User: The target is the polymerase beta nucleotidyltransferase domain-containing protein from Bacteroidota, possibly just one domain of it: MKYGYPKDKSLKSLFLQVKIKAMLHNDIQKFLPDIKILLMRHKIKEAYVFGSAITRDFTDTSDIDLIVNLQDNIDPVEAGGHLWDLQEELEDLFKRHIDLITERSLKNPYFIEEINRTKVRIYG

The starting minibinder, our initial template, is: MSEEERRRLAEIKAEMQRLQRRAAEVGTPEIKALFQRLWDAGERPIEAKNPEEAERLYREIEAVVGRQ

Predicted complex (target, then binder):
């Protein structure tokens, strides 16, 4: 049970990249460089994909479900602006609806548990 | 949620987006306090899940931002 998990930053990054490739649809993977630029521009500290985008049920008409968490201590008015702009820019990138949520807004414990079990980290 | 409810939710969110942009431009202490309270409560306009929640948030935000 000691084998197979990474201990340093280089190995963890490679392990994460393999997991992304295995679990995330190519339609989303191909935009990861562009997504990361938008996330950095909008002061996001970490982001995940969940929902149909990480299942066999994903289609050309499926919504893309994202969890994004903003950097700590961001002014709430500024934070709101970043979230609205990020959603618009991601929808323009993907040409489909983006369902953008933050972990701070999640309240249903069963939904939270399911998301935490299935989500795929893509940033941070 | 029905298609009509989705459309209504989107319309209210568009109005809240406009108010949030206005709030950023005006930036009074009252506006900052409003958005800090909403932030602490986990009530962000973009994340409203149904028309009733969205309308409640809109009324609260408009009452403060619209006065400015």
């Amino acid at each position: 049970m000691k084998y197979g998990y990474p201990k340093d930053k280089s190995l963890k990054s490679l392990f994460l990249q393999v997991k992304i490739k295995a679990m995330l649809h190519n339609d989303i993977q191909k935009f990861l460089p562009d997504i990361k630029i938008l996330l950095m521009r909008h002061k996001i500290k970490e982001a995940y994909v969940f929902g149909s985008a990480i299942t066999r049920d994903f289609t050309d008409t499926s919504d893309i479900d994202l969890i994004v968490n903003l950097q700590d201590n961001i002014d709430p008015v500024e934070a709101g602006g970043h979230l609205w702009d990020l959603q618009e820019e991601l929808e323009d990138l993907f040409k489909r609806h983006i369902d953008l949520i933050t972990e701070r807004s999640l309240k249903n414990p069963y939904f939270i548990e399911e998301i935490n079990r299935t989500k795929v980290r893509i940033y941070g | 949620m029905s298609e009509e409810e989705r459309r209504r939710l989107a319309e209210i969110k568009a109005e809240m987006q406009r108010l949030q942009r206005r709030a950023a431009e005006v930036g009074t202490p009252e506006i900052k306090a409003l958005f800090q309270r909403l932030w602490d409560a986990g009530e962000r306009p973009i994340e409203a899940k149904n028309p009733e929640e969205a309308e409640r948030l809109y009324r609260e935000i408009e009452a403060v931002v619209g006065r400015q």

Expert: Both the structures and their effects on binding come from computer models, not from measurement.

User: In the binder's first helix, Lys13 lies against target Trp84. In its second, Trp39 covers target Leu70, Pro76, Ala79 and Arg104, with a backbone hydrogen bond to Arg104. Is the interaction likely to be reinforced by p.Lys13Trp with p.Trp39Gln?

Expert: No, it is predicted to be severely undermined. Neither new residue keeps a steady contact, and the binder shifts. Glutamine probably cannot replace a broad ring on that largely nonpolar patch, though either substitution could contribute.

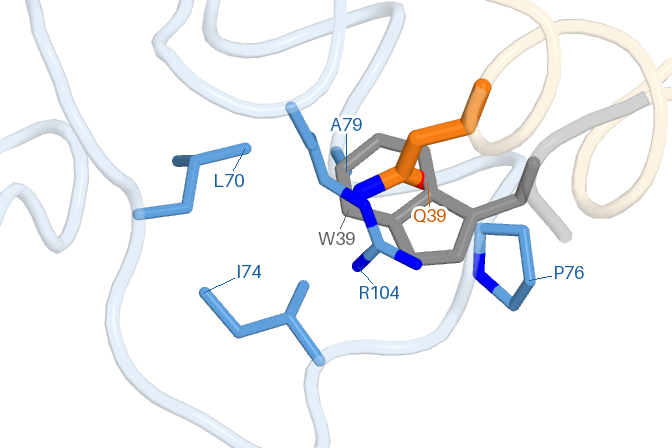
Position 39 with p.Trp39Gln, near target Leu70, Pro76, Ala79 and Arg104; the old side chain is gray, the new one orange and the target blue. Here and below, any dashes link polar atoms that lie close in one sampled model; the discussion ignores those that don't recur across predictions.

User: Binder Arg21, in the first helix, forms salt bridges with target Asp85 and Glu88, while Ala23 grazes target Val77. Does p.Arg21His with p.Ala23Gln leave binding intact?

Expert: No, predicted binding is badly impaired, and the binder cannot be placed reliably. Histidine is shorter and mostly uncharged, so it may forfeit the salt bridges, but the two effects are not separable.

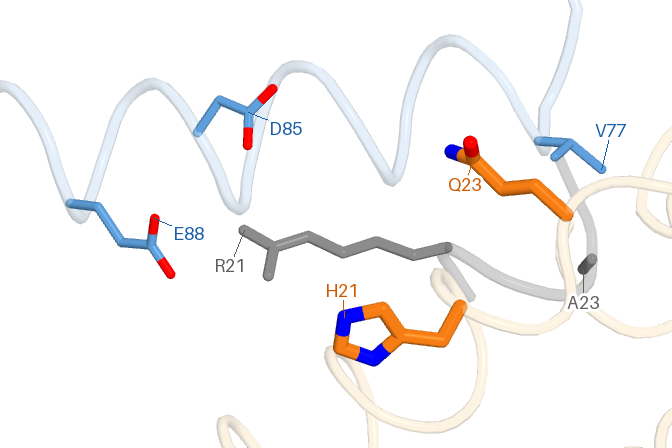
The substitutions p.Arg21His and p.Ala23Gln, overlaid on the template pose by target Val77, Asp85 and Glu88.

User: In the binder's loops, Gly27 has no stable contact, and Ile46 rests on target Leu83, Trp84 and Gln87. Could p.Gly27Leu with p.Ile46Val boost avidity for the target?

Expert: Yes, it is predicted to boost binding, and this variant becomes the template. Leu27 reaches target Val77, and Val46 keeps the isoleucine's partners. Binder Arg44 now meets target Leu83, and binder Pro45 meets Trp84. Added nonpolar contact and a snugger loop could both help.

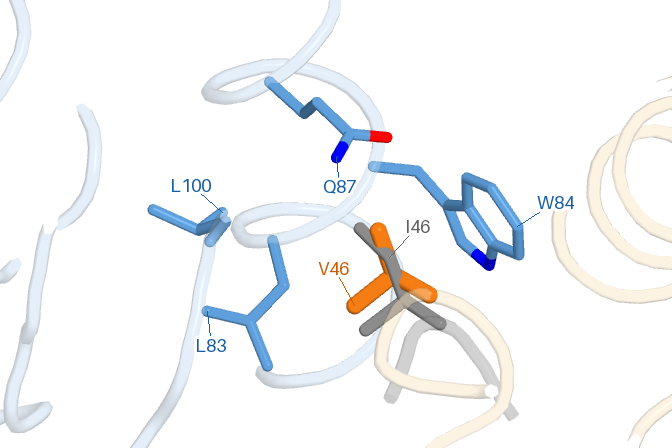
The substitution p.Ile46Val among target Leu83, Trp84, Gln87 and Leu100.

User: Binder Trp39 spans the patch from target Leu70 to Arg104, and its neighbor Asp40 only brushes Arg104. Are p.Trp39Leu and p.Asp40Glu together likely to reinforce the interaction?

Expert: No, they are expected to undermine it greatly. Both new residues merely skim Arg104, and binder Arg44 loses its hold on target Thr102. Leucine is hydrophobic but probably too small to cover the patch, although Glu40 may share the blame.

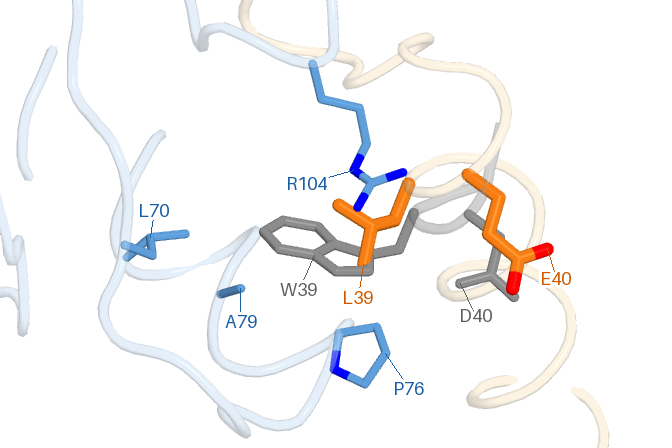
The substitutions p.Trp39Leu and p.Asp40Glu by target Leu70, Pro76, Ala79 and Arg104.

User: Gln17, in the binder's first helix, leans on target Trp84, and Ile31, in the second, just reaches target Val77. Does binding survive p.Gln17Glu with p.Ile31Val?

Expert: No, it is predicted to suffer heavily, with no dependable pose. Glu17 would put a negative charge near target Asp85 and Glu88, so repulsion is plausible, though the smaller Val31 may also matter.

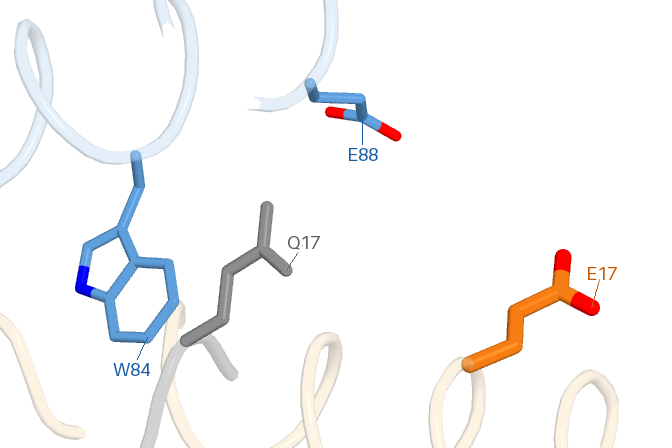
The substitution p.Gln17Glu, overlaid on the template pose beside target Trp84 and Glu88.

User: Binder loop residue Glu47 lies along target Ile101 and Thr102, hydrogen bonding to Thr102, its backbone and Ser105. Could p.Glu47Asp boost avidity?

Expert: No, it is predicted to reduce binding. Asp47 still bonds to Thr102 and Ser105, and sits against Ser105, but loses the backbone bond and the packing along Ile101 and Thr102. The charge is unchanged, so reach seems to matter.

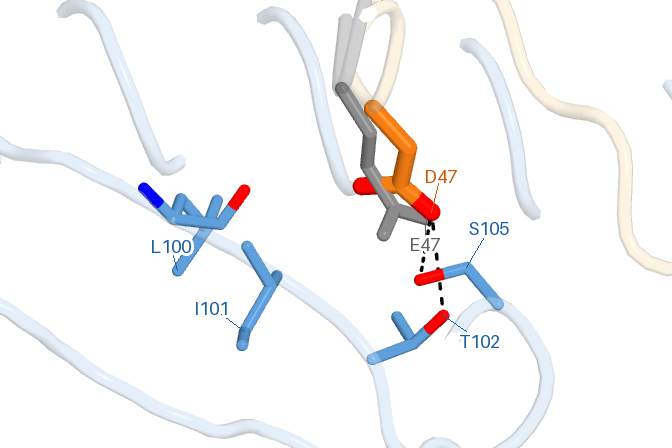
The substitution p.Glu47Asp near target Leu100, Ile101, Thr102 and Ser105.

User: In the binder's second helix, Ile31 grazes target Val77 and Gln36 rests on target Pro76. Is the interaction likely to be reinforced by p.Ile31Leu with p.Gln36Trp?

Expert: No, it is expected to be much weakened, and the models settle on no trustworthy arrangement. Tryptophan may crowd Pro76, or leucine may disturb the binder's own packing; there are no contacts to decide between them.

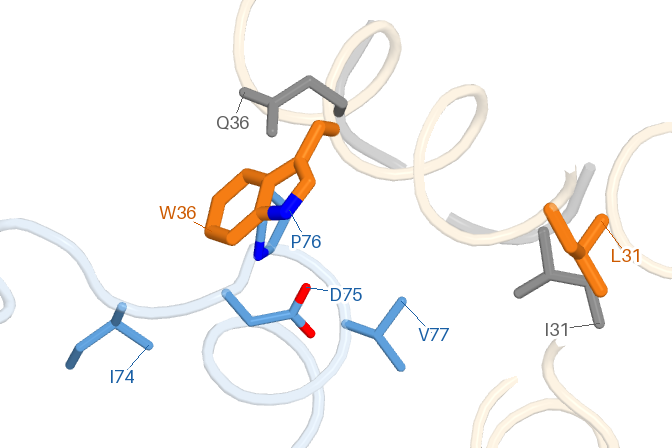
The substitutions p.Ile31Leu and p.Gln36Trp, overlaid on the template pose near target Ile74, Asp75, Pro76 and Val77.

User: Binder Gln17 touches target Trp84. A helical turn away, Gln20 contacts target Gly80 and Trp84 and hydrogen bonds to the Val77 backbone. Does p.Gln17Arg with p.Gln20His leave binding intact?

Expert: Yes, and it improves predicted binding, making this variant the template. Arg17 keeps Trp84 and forms salt bridges with target Asp85 and Glu88. His20 keeps the glutamine's contacts, nestles against Val77 and adds a bond to the target's Gly81 backbone. Binder Met16 also gains Trp84, and binder Arg6 pairs with target Asp63. Complementary charge and a compact polar ring over the exposed glycines may both contribute.

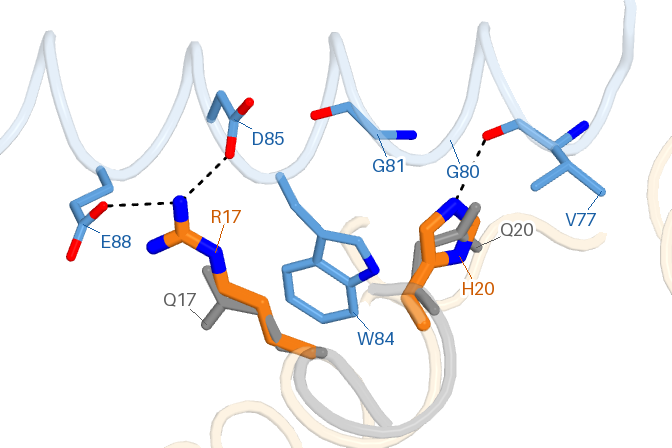
The substitutions p.Gln17Arg and p.Gln20His along target Val77, Gly80, Gly81, Trp84, Asp85 and Glu88.

User: Phe35, in the binder's second helix, sits on target Val77, while Glu47 bonds to target Thr102 and Ser105. Could p.Phe35Gly with p.Glu47Phe boost avidity?

Expert: No, it is expected to reduce binding sharply. The binder shifts, leaving Gly35 faintly touching target Pro76 and Val77, and Phe47 skimming target Gln87 and Leu100. Losing either the nonpolar cover or the hydrogen bonding side chain could be responsible.

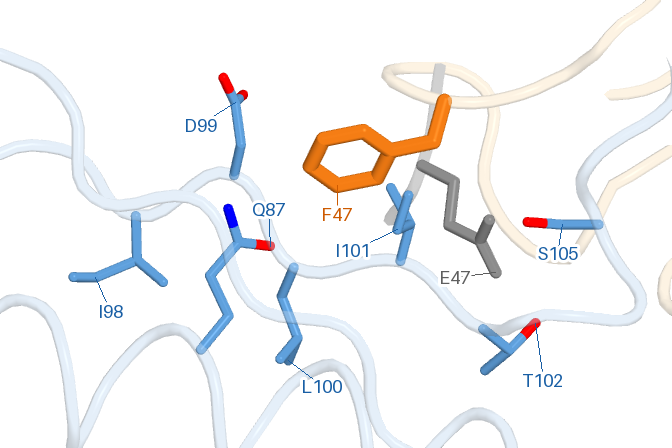
The substitution p.Glu47Phe near target Gln87, Leu100, Ile101, Thr102 and Ser105.

User: Binder Arg17 contacts target Trp84, Asp85 and Glu88, and Gln36 meets target Pro76. Is the interaction likely to be reinforced by p.Arg17Met with p.Gln36Ile?

Expert: No, the modelled interaction is badly undermined, and the placement becomes uncertain. Methionine cannot form salt bridges, consistent with a preference for positive charge here, but branched Ile36 could also fit poorly.

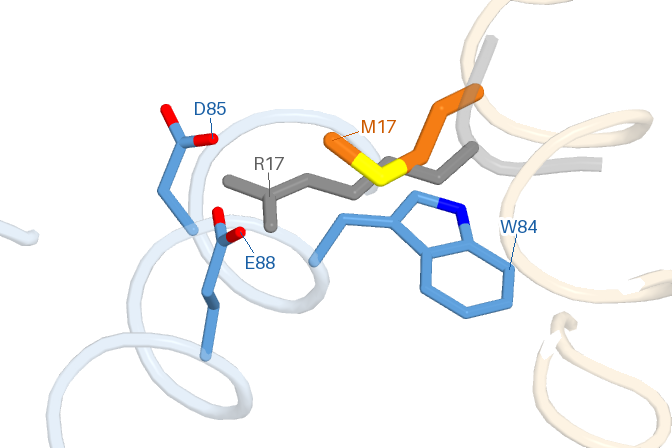
The substitution p.Arg17Met by target Trp84, Asp85 and Glu88.

User: Binder His20 bonds to the target backbone at Val77 and Gly81, and Glu47 to target Thr102 and Ser105. Does p.His20Phe with p.Glu47Gln leave binding intact?

Expert: No, modelled binding is greatly impaired, and no convincing pose emerges. Phenylalanine lacks histidine's hydrogen bonding nitrogens, and glutamine swaps a charged acceptor for a neutral amide. Either might disrupt the polar contacts.

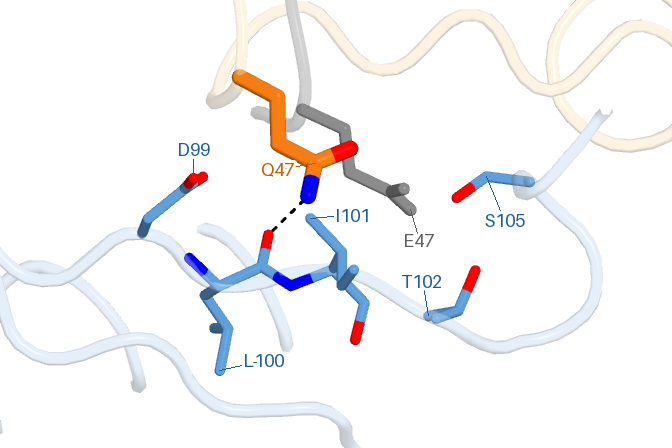
The substitution p.Glu47Gln near target Asp99, Leu100, Ile101, Thr102 and Ser105.

User: Met16, in the binder's first helix, lies against target Trp84. Could p.Met16Tyr boost avidity?

Expert: No, predicted binding drops substantially. Tyr16 still touches Trp84, but binder Pro45 no longer does. The rigid ring may crowd a spot that suits flexible methionine, though this small contact change hardly explains so large a drop.

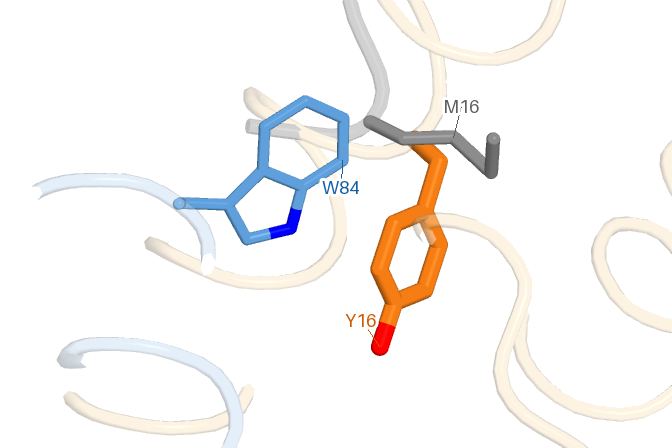
The substitution p.Met16Tyr beside target Trp84.

User: Binder Trp39 covers target Leu70, Pro76, Ala79 and Arg104. Is the interaction likely to be reinforced by p.Trp39Arg alone?

Expert: No, it is predicted to be undermined. Arg39 keeps Pro76 and Arg104 and bonds to the target's Ile74 backbone, but gives up Leu70, Ala79 and the backbone bond to Arg104. Its long chain apparently replaces only part of the ring's surface.

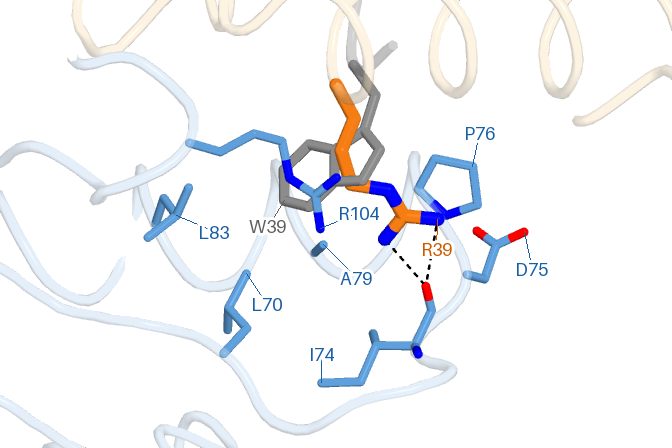
The substitution p.Trp39Arg among target Leu70, Ile74, Pro76, Ala79 and Arg104.

User: Ala24, in the binder's first helix, brushes target Val77, and Gln36 rests on target Pro76. Does binding stay intact with p.Ala24Ile and p.Gln36Phe?

Expert: No, it is expected to fall steeply. Ile24 still only brushes Val77 and Phe36 keeps Pro76, but the binder shifts and its His20 loses Val77. Extra bulk at either position may push it out of register, despite new contacts elsewhere.

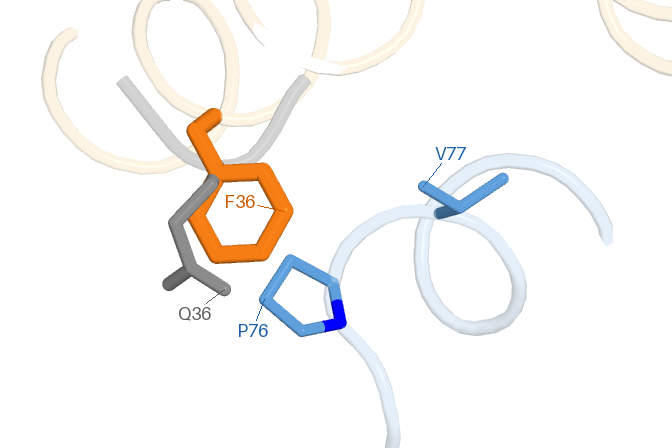
The substitution p.Gln36Phe by target Pro76 and Val77.

User: Binder Leu27 touches target Val77, and Val46 sits on target Leu83, Trp84 and Gln87. Could p.Leu27Gly with p.Val46Ala boost avidity?

Expert: No, it cuts computed binding considerably. Neither small residue holds a lasting contact, and binder Pro45 loses Trp84. Both loops probably need enough nonpolar bulk to reach the target, though their shares are unresolved.

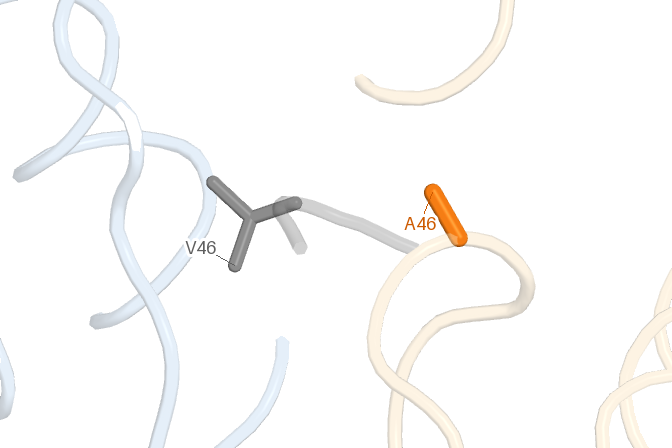
The substitution p.Val46Ala, with the template laid onto the new pose and no target residue close enough to draw.

User: Binder Phe35 contacts target Val77, and loop residue Pro45 contacts target Trp84. Is the interaction likely to be reinforced by p.Phe35Leu with p.Pro45Glu?

Expert: No, it is expected to be severely undermined, and the binder's position is left unclear. Leucine offers less surface, while glutamate may loosen the loop and brings charge to a nonpolar contact. Either could account for it.

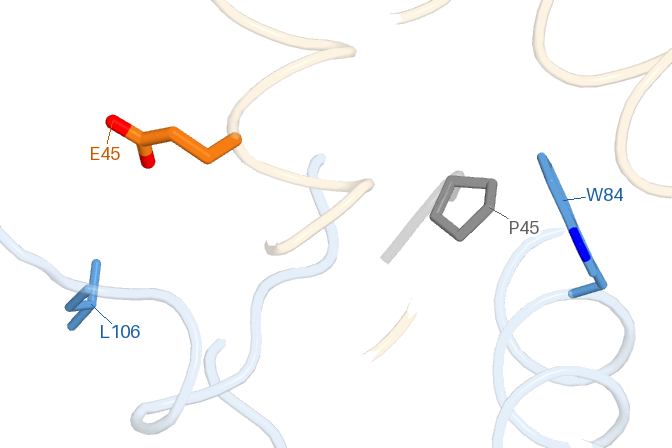
The substitution p.Pro45Glu, overlaid on the template pose near target Trp84 and Leu106.

User: Arg6, early in the binder's first helix, forms a salt bridge with target Asp63, and Phe35 lies on target Val77. Does p.Arg6Lys with p.Phe35Trp leave binding intact?

Expert: Yes, predicted binding is essentially untouched, and the template stays. Lys6 makes no steady contact, while Trp35 covers target Pro76 as well as Val77. The salt bridge may be dispensable, or the larger ring may offset its loss.

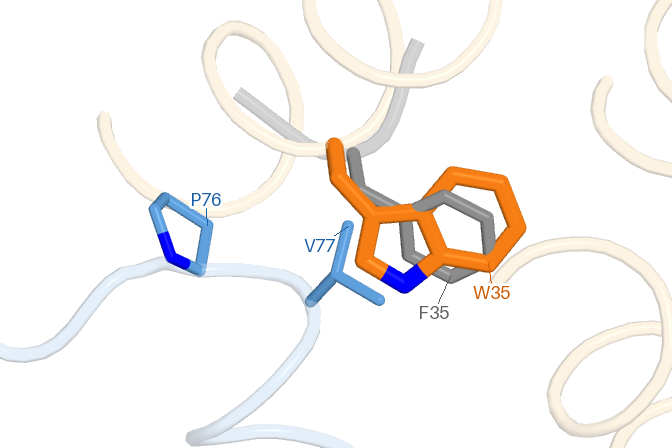
The substitution p.Phe35Trp against target Pro76 and Val77.

User: Binder loop residue Arg44 touches target Leu83 and Thr102, hydrogen bonds to Thr102 and sits close to target Arg104. Could p.Arg44Asn boost avidity?

Expert: Yes, it is expected to boost binding, and this variant becomes the template. Asn44 keeps Leu83 and the bond to Thr102 without placing a positive charge beside Arg104. Relieved repulsion is the probable reason. The gain comes even though binder Arg6 loses its bridge to target Asp63.

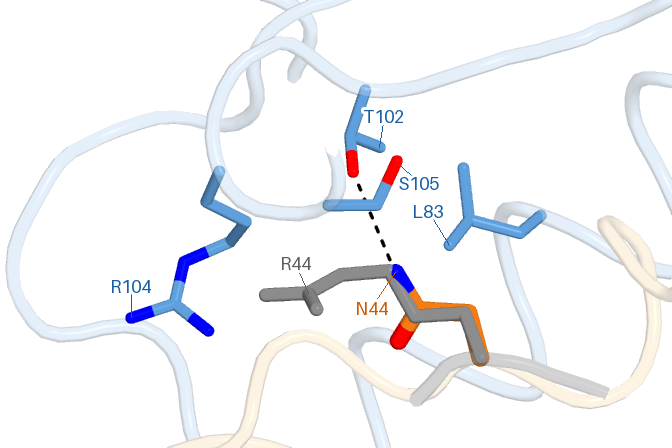
The substitution p.Arg44Asn among target Leu83, Thr102, Arg104 and Ser105.

User: Which design comes out best overall?

Expert: The one carrying p.Gln17Arg, p.Gln20His, p.Gly27Leu, p.Arg44Asn and p.Ile46Val. It has a confidently modelled interface and is predicted to bind far better than the start.

Its sequence is: MSEEERRRLAEIKAEMRRLHRRAAEVLTPEIKALFQRLWDAGENPVEAKNPEEAERLYREIEAVVGRQ

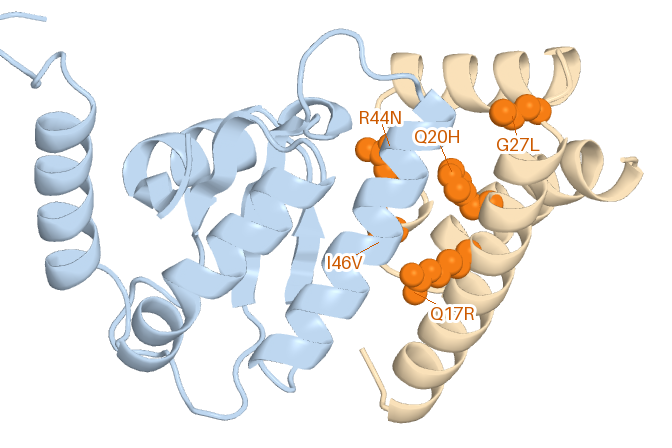
The whole final complex, with the target pale blue, the binder pale orange and side chains that differ from the start as orange spheres.

User: What does this target want from a binder?

Expert: The predictions favor nonpolar cover along the target helix from Pro76 to Trp84. Binder Lys13, Met16, Pro45 and Val46 gather around Trp84, while Leu27 and an aromatic residue at 35 cover Val77. Binder Trp39 best fills the patch formed by target Leu70, Pro76, Ala79 and Arg104.

Around these contacts, they favor binder Arg17 facing target Asp85 and Glu88, His20 bonding to the target backbone, neutral Asn44 near target Arg104, and the full reach of Glu47 toward target Thr102 and Ser105.

Single substitutions argue against tyrosine at binder position 16, arginine at 39 or 44, and aspartate at 47. Paired ones suggest, less firmly, avoiding an acid at 17, loss of Arg21, bulky hydrophobic residues at 36, and very small ones at 27, 35 and 46.